# Nanobody substitutions against an ArnR1-like winged helix-turn-helix protein

The target, an ArnR1-like winged helix-turn-helix domain-containing protein: MLQLKEKLHLILKCISTDSMAKLKDMDRTLPLIEHLLFHGFIKELQDEYQEKKYEITDKGIKMLKNIEK

The starting nanobody (both chains are numbered sequentially, without an antibody numbering scheme): QVQLVESGGGSVQAGGSLRLSCAASGNISSLFAMGWFRQGPGKEREGVASILPGAGIAYYTDSVKGRFTISQDNAKNTIYLQMNSLKPEDTAMYFCAGTEDFPLDILDPSNFAYWGRGTQVTVSS

All structures and outcomes here are computed by a prediction model rather than measured, and real binding may differ.

## Step 1: S30H, F32H and D105F

In the nanobody's CDR1, F32 lies against target H35, L36, H39 and F41, and its backbone hydrogen-bonds to H35. Binder S30 only grazes target H39, as D105 in CDR3 does target M1.

The three substitutions give a large predicted loss, and the starting design remains the parent. The model cannot place the variant reliably. A polar histidine may be a poor replacement for phenylalanine among the target's rings, though the other two changes could share the blame.

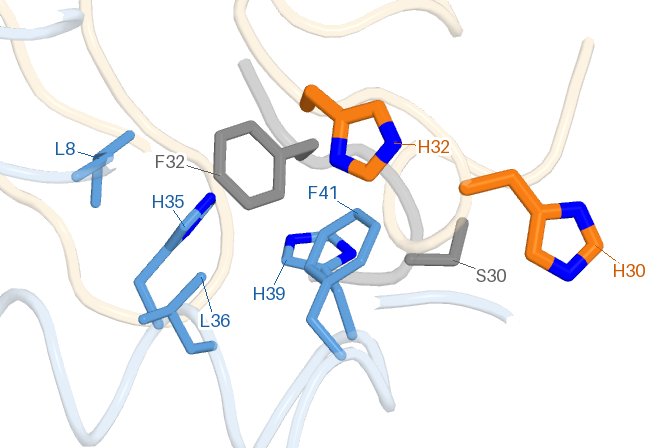
Binder F32H and S30H with target H35, L36, H39 and F41, showing old side chains in gray, new ones in orange and target residues in blue. Here and below, any dashes link polar atoms that lie close in one sampled model; the text counts only contacts that most of the models share.

## Step 2: L52Q

L52, in the nanobody's CDR2, rests against target H35. Glutamine is of similar size but ends in a polar amide.

Predicted affinity is much lower, so leucine stays. There is no trustworthy complex to inspect, but this single change suggests that the site needs a nonpolar side chain. An amide would have to shed water here, perhaps without finding hydrogen-bond partners in return.

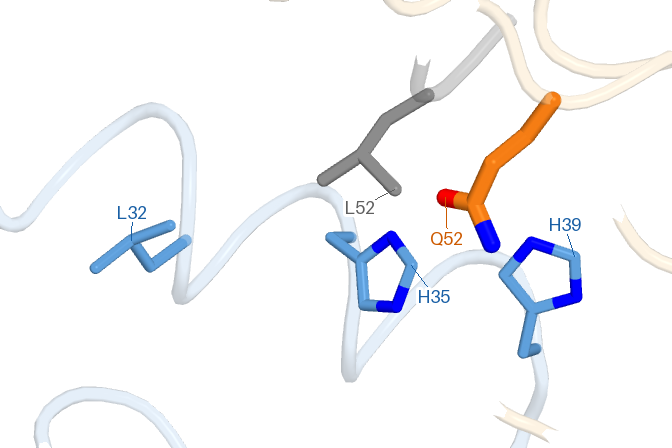
Binder L52Q beside target L32, H35 and H39.

## Step 3: I57S, A58P and E100R

Binder I57 in CDR2 contacts target L32. Neither its neighbour A58 nor E100 in CDR3 touches the target consistently.

The variant ranks worse and is dropped, with its binding mode uncertain. Serine would give up a hydrophobic contact, proline could distort the backbone, and arginine reverses a charge. Any of these might account for the result.

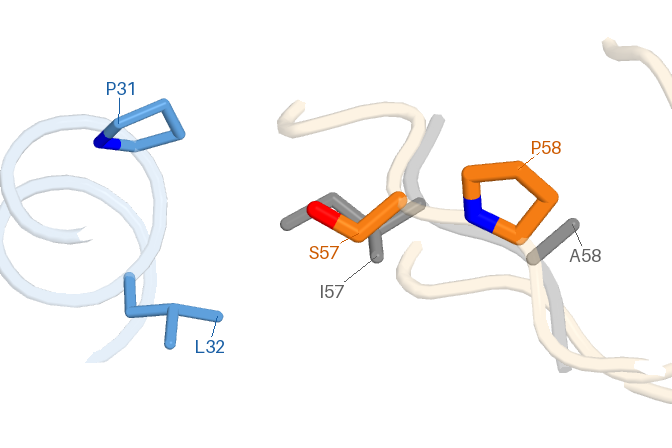
Binder I57S and A58P near target P31 and L32.

## Step 4: S30N and Y59F

Binder Y59, at the far end of CDR2, leans on target L4, while S30 brushes target H39. Phenylalanine keeps the ring at 59 and removes only the hydroxyl.

This pair is predicted to bind more weakly, and the parent stands. No dependable pose emerges. The hydroxyl may matter, or asparagine may suit CDR1 poorly, but the known contacts do not settle it.

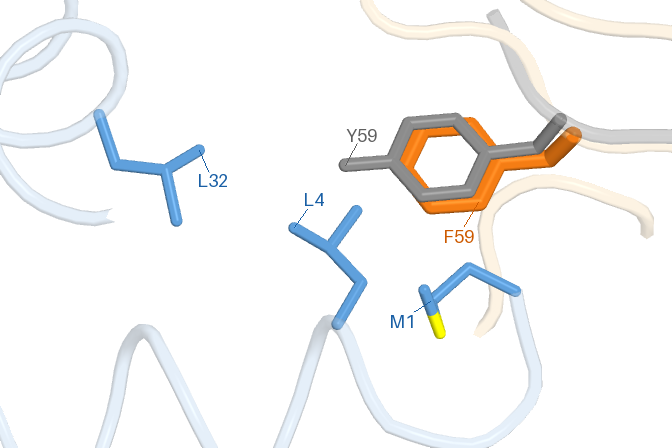
Binder Y59F with target M1, L4 and L32.

## Step 5: S29L

S29 in the nanobody's CDR1 sits against target F38. The substitution swaps a small polar side chain for a larger aliphatic one.

The modelled interface improves, and S29L is carried forward. Leucine meets the same F38 and probably offers its ring more nonpolar surface than serine does. Nearby, binder F32 loses its contact with target L36.

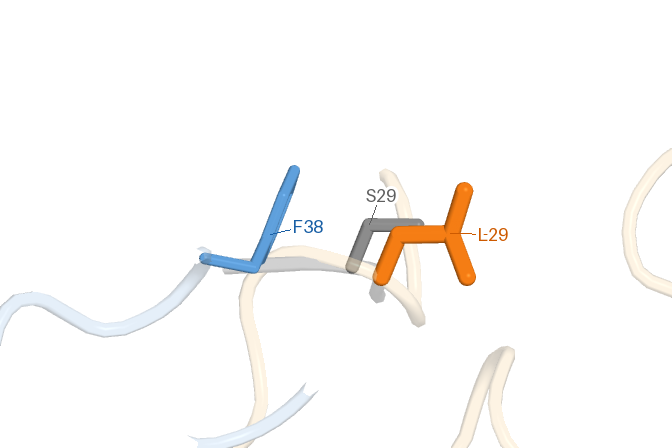
Binder S29L next to target F38.

## Step 6: L31V and Y59M

Binder L31 in CDR1 makes only glancing contact with target H39, and binder Y59 lies on target L4. Both replacements are hydrophobic.

The result is a large predicted loss, and neither is kept. Yet V31 still grazes H39, and M59 still reaches L4. Binder A55 even gains a contact with target P31 and a backbone hydrogen bond to H35, while binder I57 picks up target R28.

These contacts do not explain the loss. A flexible methionine may support the interface less well than tyrosine, or a β-branched valine may unsettle CDR1.

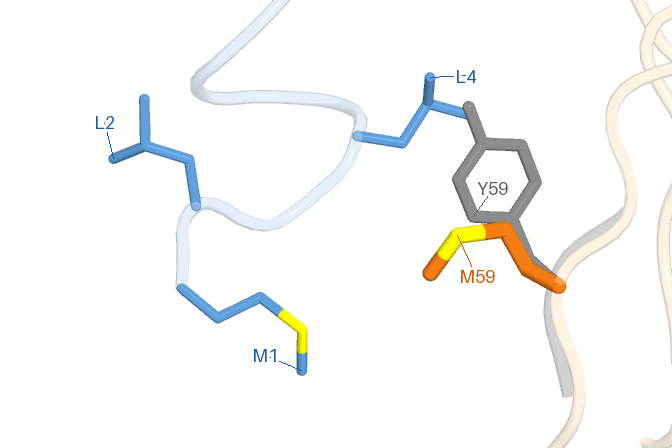
Binder Y59M with target M1, L2 and L4.

## Step 7: F32L, L52V and F102Y

In the current parent, binder F32 touches target L8, H35, H39 and F41, and binder L52 touches L4 and H35. F102 in CDR3 spreads across target L4, K5, L8, F41, M63 and I67.

Although each substitution looks conservative, the variant ranks far worse and is discarded. The model finds no convincing placement for it. Two side chains shrink while a hydroxyl enters a largely nonpolar patch, so the packing may suffer in several places at once.

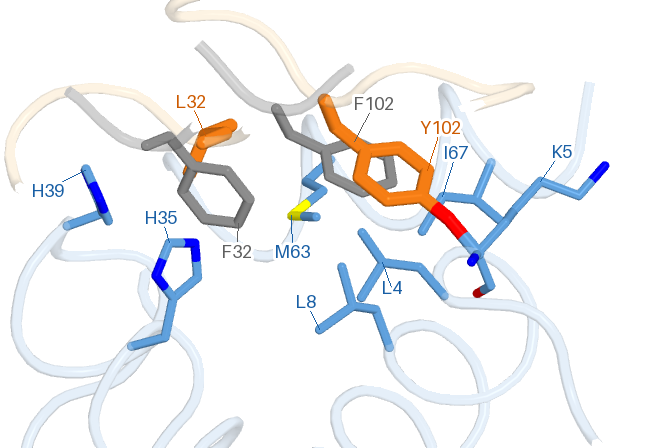
Binder F102Y and F32L among target L4, K5, L8, H35, H39, M63 and I67.

## Step 8: L104F

Binder L104 in CDR3 contacts target I67, near the end of the target chain. Phenylalanine puts a broader, more rigid group there.

Predicted affinity is lower, and the parent keeps its leucine. F104 retains I67 and adds target K5, but binder L52 loses touch with target L4. In this parent, making room for the ring may shift the nanobody enough to loosen CDR2.

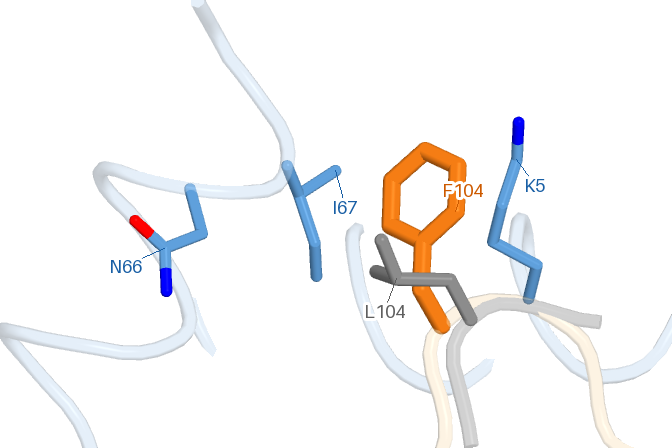
Binder L104F beside target K5, N66 and I67.

## Step 9: P53H and I106M

Binder P53 in CDR2 just skims target H35, and I106 in CDR3 sits against target L4.

The modelled interface deteriorates sharply, so the parent is unchanged. With the pose unresolved, the cause is open. Proline restricts the backbone and may hold CDR2 in shape despite its slight contact, while methionine may fit L4 less snugly than isoleucine.

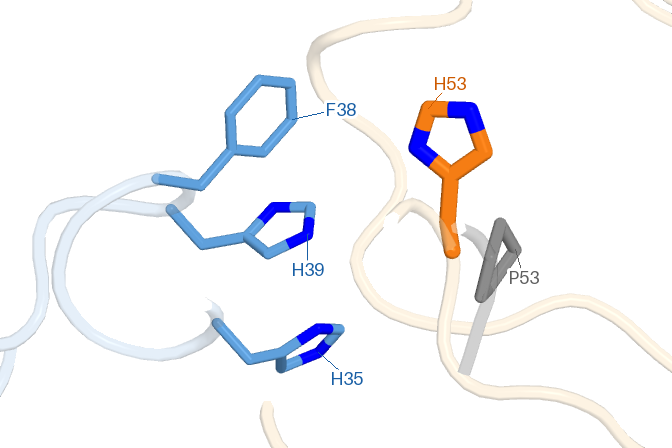
Binder P53H near target H35, F38 and H39.

## Step 10: L29Q, S30M and F32I

All three substitutions fall in the nanobody's CDR1. L29 contacts target F38, S30 is at the fringe of H39, and F32 lies among L8, H35, H39 and F41.

This variant is predicted to bind far more weakly and is set aside. It has no well-defined pose. Glutamine makes position 29 polar again and isoleucine removes the ring at 32, both plausible costs, though neither can be separated from S30M.

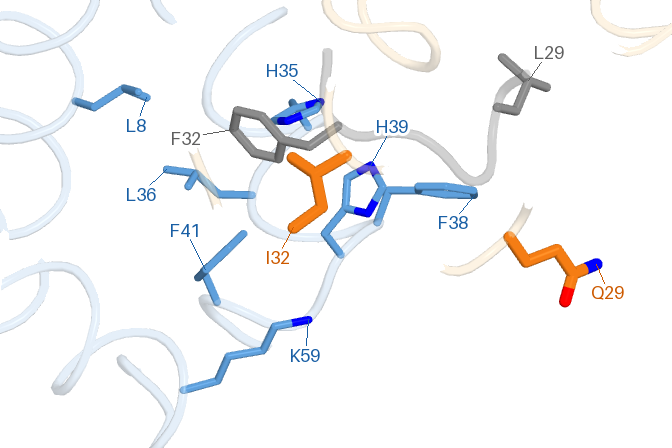
Binder F32I and L29Q with target L8, H35, F38, H39 and F41.

## Step 11: F32L and P53H

Two substitutions from earlier steps are now paired. Binder F32 and P53 both border target H35, the former with a backbone hydrogen bond and further contacts to L8, H39 and F41, the latter only lightly.

Again there is a large predicted loss, with no reliable complex, and the parent stays. Histidine, leucine and isoleucine at binder position 32 have all accompanied large losses. That suggests a need for a big hydrophobic ring, although none was tested alone.

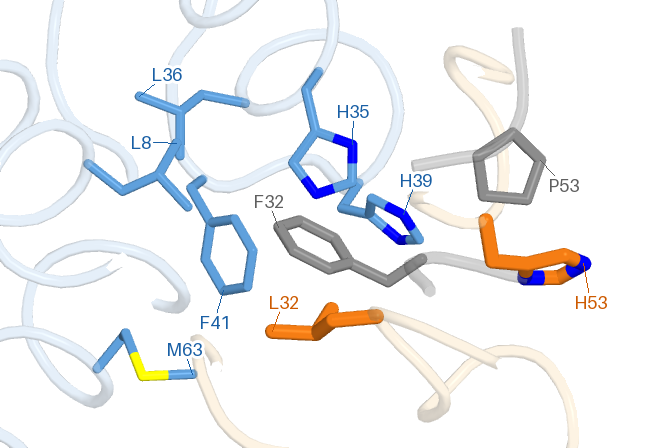
Binder F32L and P53H with target L8, H35, L36, H39, F41 and M63.

## Step 12: F32W, G54F and L104F

Each substitution enlarges a binder residue. F32 contacts target L8, H35, H39 and F41, G54 in CDR2 has no persistent contact, and L104 touches I67.

Together they give a predicted gain, and all three enter the new parent. W32 keeps the contacts of phenylalanine and the backbone hydrogen bond to H35, and extends to target M63. F54 lies along target E34, H35 and F38, while F104 reaches K5, L8, M63, N66 and I67.

The neighbours adjust too. Binder A55 gains target P31 and a backbone hydrogen bond to H35, and binder F102 trades K5, L8 and M63 for H39. The added aromatic surface probably covers the target's helices more fully. Since L104F alone ranked worse, W32 and F54 are the likelier contributors, but no substitution can be credited individually.

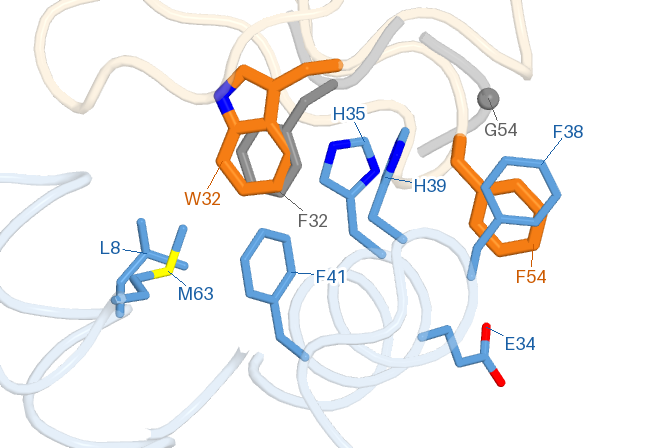
Binder F32W and G54F with target L8, E34, H35, F38, H39, F41 and M63.

## Step 13: D108N

Binder D108 in CDR3 makes no lasting contact with the target. Asparagine removes its charge while keeping nearly the same shape.

Predicted affinity is essentially unchanged, and the parent retains aspartate. N108 also stays clear of the target, so the charge here seems to matter little.

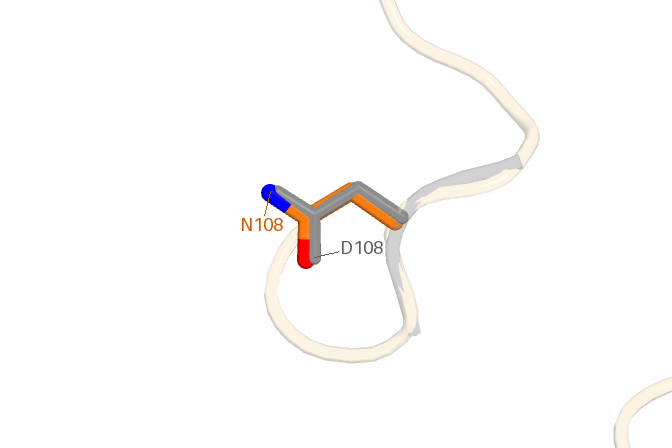
Binder D108N, with no target residue close enough to be drawn.

## Step 14: L52I, F54L and A55T

These three CDR2 residues of the nanobody surround target H35. L52 also touches target L4, F54 covers E34 and F38, and A55 contacts P31 while hydrogen-bonding to H35 through its backbone.

The variant ranks far worse, and none of the changes survives. Its position on the target is uncertain. Two β-branched residues may crowd a closely fitted loop, and leucine at 54 gives up the flat aromatic face.

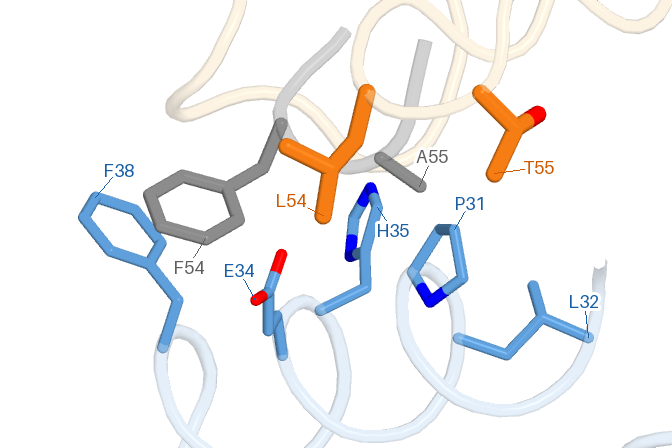
Binder F54L and A55T beside target P31, L32, E34, H35 and F38.

## Step 15: L52K

Binder L52 bridges target L4 and H35. Lysine brings a longer chain and a positive charge to that spot.

Predicted affinity is far lower, so L52 stays. The model cannot dock this variant with any assurance. As with glutamine, the likely problem is a polar group in a nonpolar contact, here with the added cost of burying a charge.

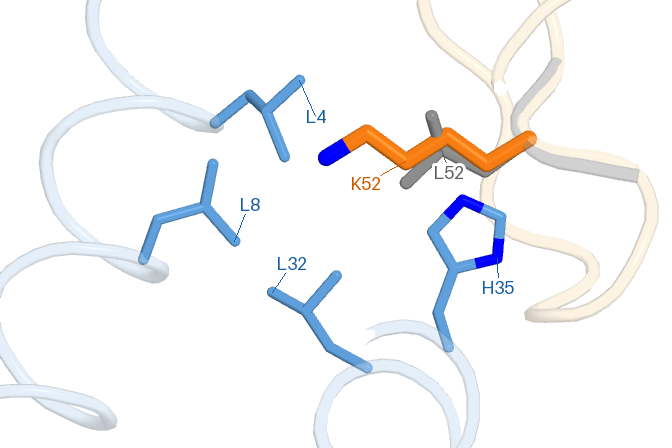
Binder L52K, laid onto the parent's pose, with target L4, L8, L32 and H35.

## Step 16: F54Y and F104L

Binder F54 lies over target E34, H35 and F38, and binder F104 touches K5, L8, M63, N66 and I67. One substitution adds a hydroxyl and the other restores the original leucine.

The pair is predicted to bind more tightly and becomes the parent. Y54 keeps the same three partners, with no new hydrogen bond evident, while L104 contacts only K5, M63 and I67.

Leucine may simply fit better, in agreement with step 8. Tyrosine's hydroxyl may also suit the polar surroundings of target E34, and the two effects cannot be separated.

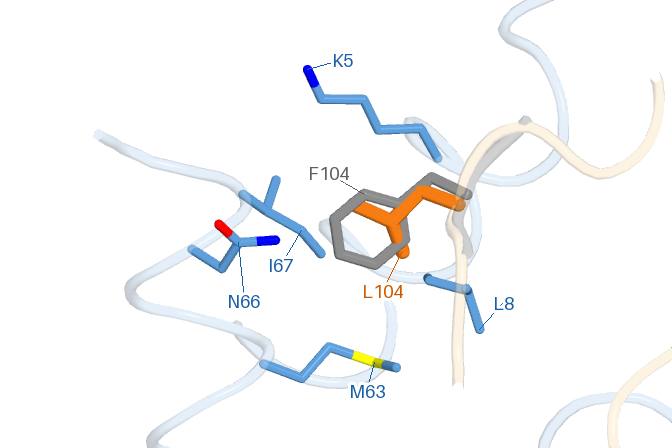
Binder F104L with target K5, L8, M63, N66 and I67.

## Step 17: P53R and F102Q

Binder P53 lightly touches target H35, and binder F102 now rests against target H39, F41 and K59. Both replacements are flexible and polar.

The modelled interface deteriorates badly, and the parent is retained. No credible pose is found. Glutamine removes a ring from an aromatic cluster, and arginine may loosen CDR2, so either could be responsible.

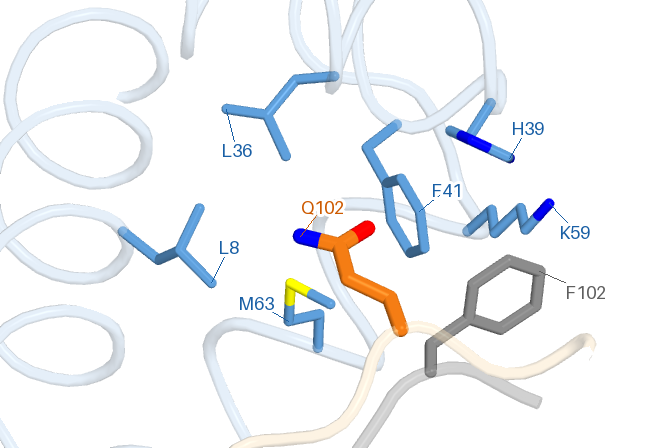
Binder F102Q, laid onto the parent's pose, with target H39, F41, K59 and M63.

## The resulting nanobody

The best design is the one from step 16: QVQLVESGGGSVQAGGSLRLSCAASGNILSLWAMGWFRQGPGKEREGVASILPYAGIAYYTDSVKGRFTISQDNAKNTIYLQMNSLKPEDTAMYFCAGTEDFPLDILDPSNFAYWGRGTQVTVSS

It differs from the start by S29L, F32W and G54Y, ranks far better, and has a confidently modelled interface. Binder L29 is no longer among the main contacts, and target F38 is now covered by binder Y54.

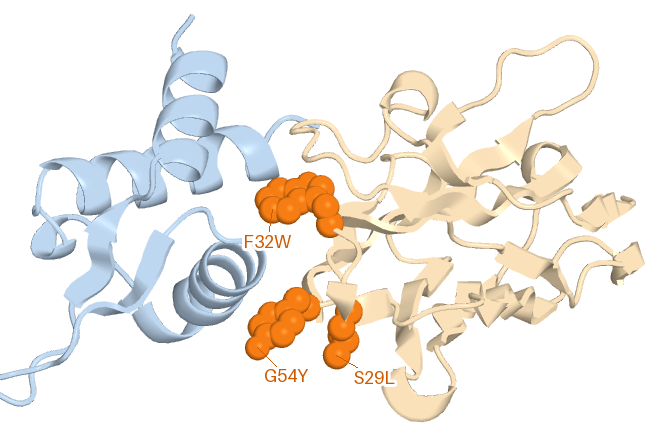
The whole final complex, with the target in pale blue, the binder in pale orange and the side chains that differ from the start as orange spheres.

## What this target wants from a binder

The predictions favor hydrophobic and aromatic side chains around target H35. Binder position 32 does best with a large ring, with tryptophan spanning target L8, H35, H39, F41 and M63. Position 54 suits an aromatic residue over E34, H35 and F38. The best design keeps leucine at 52, between target L4 and H35, and a small alanine at 55. The backbones of binder 32 and 55 both hydrogen-bond to H35.

In CDR3, the predictions favor phenylalanine at 102 against target H39, F41 and K59, and leucine over phenylalanine at 104 against K5, M63 and I67. The remaining contacts are largely nonpolar: binder I57 on target P31 and L32, Y59 and I106 on L4, and L107 on M1.

The clearest thing to avoid is a polar or charged residue at binder position 52. Smaller side chains at 32 and replacements of P53, Y59 or F102 also accompany predicted losses, though only in combination with other changes. Extra contacts alone are a poor guide, since steps 6 and 8 both add some and still rank worse.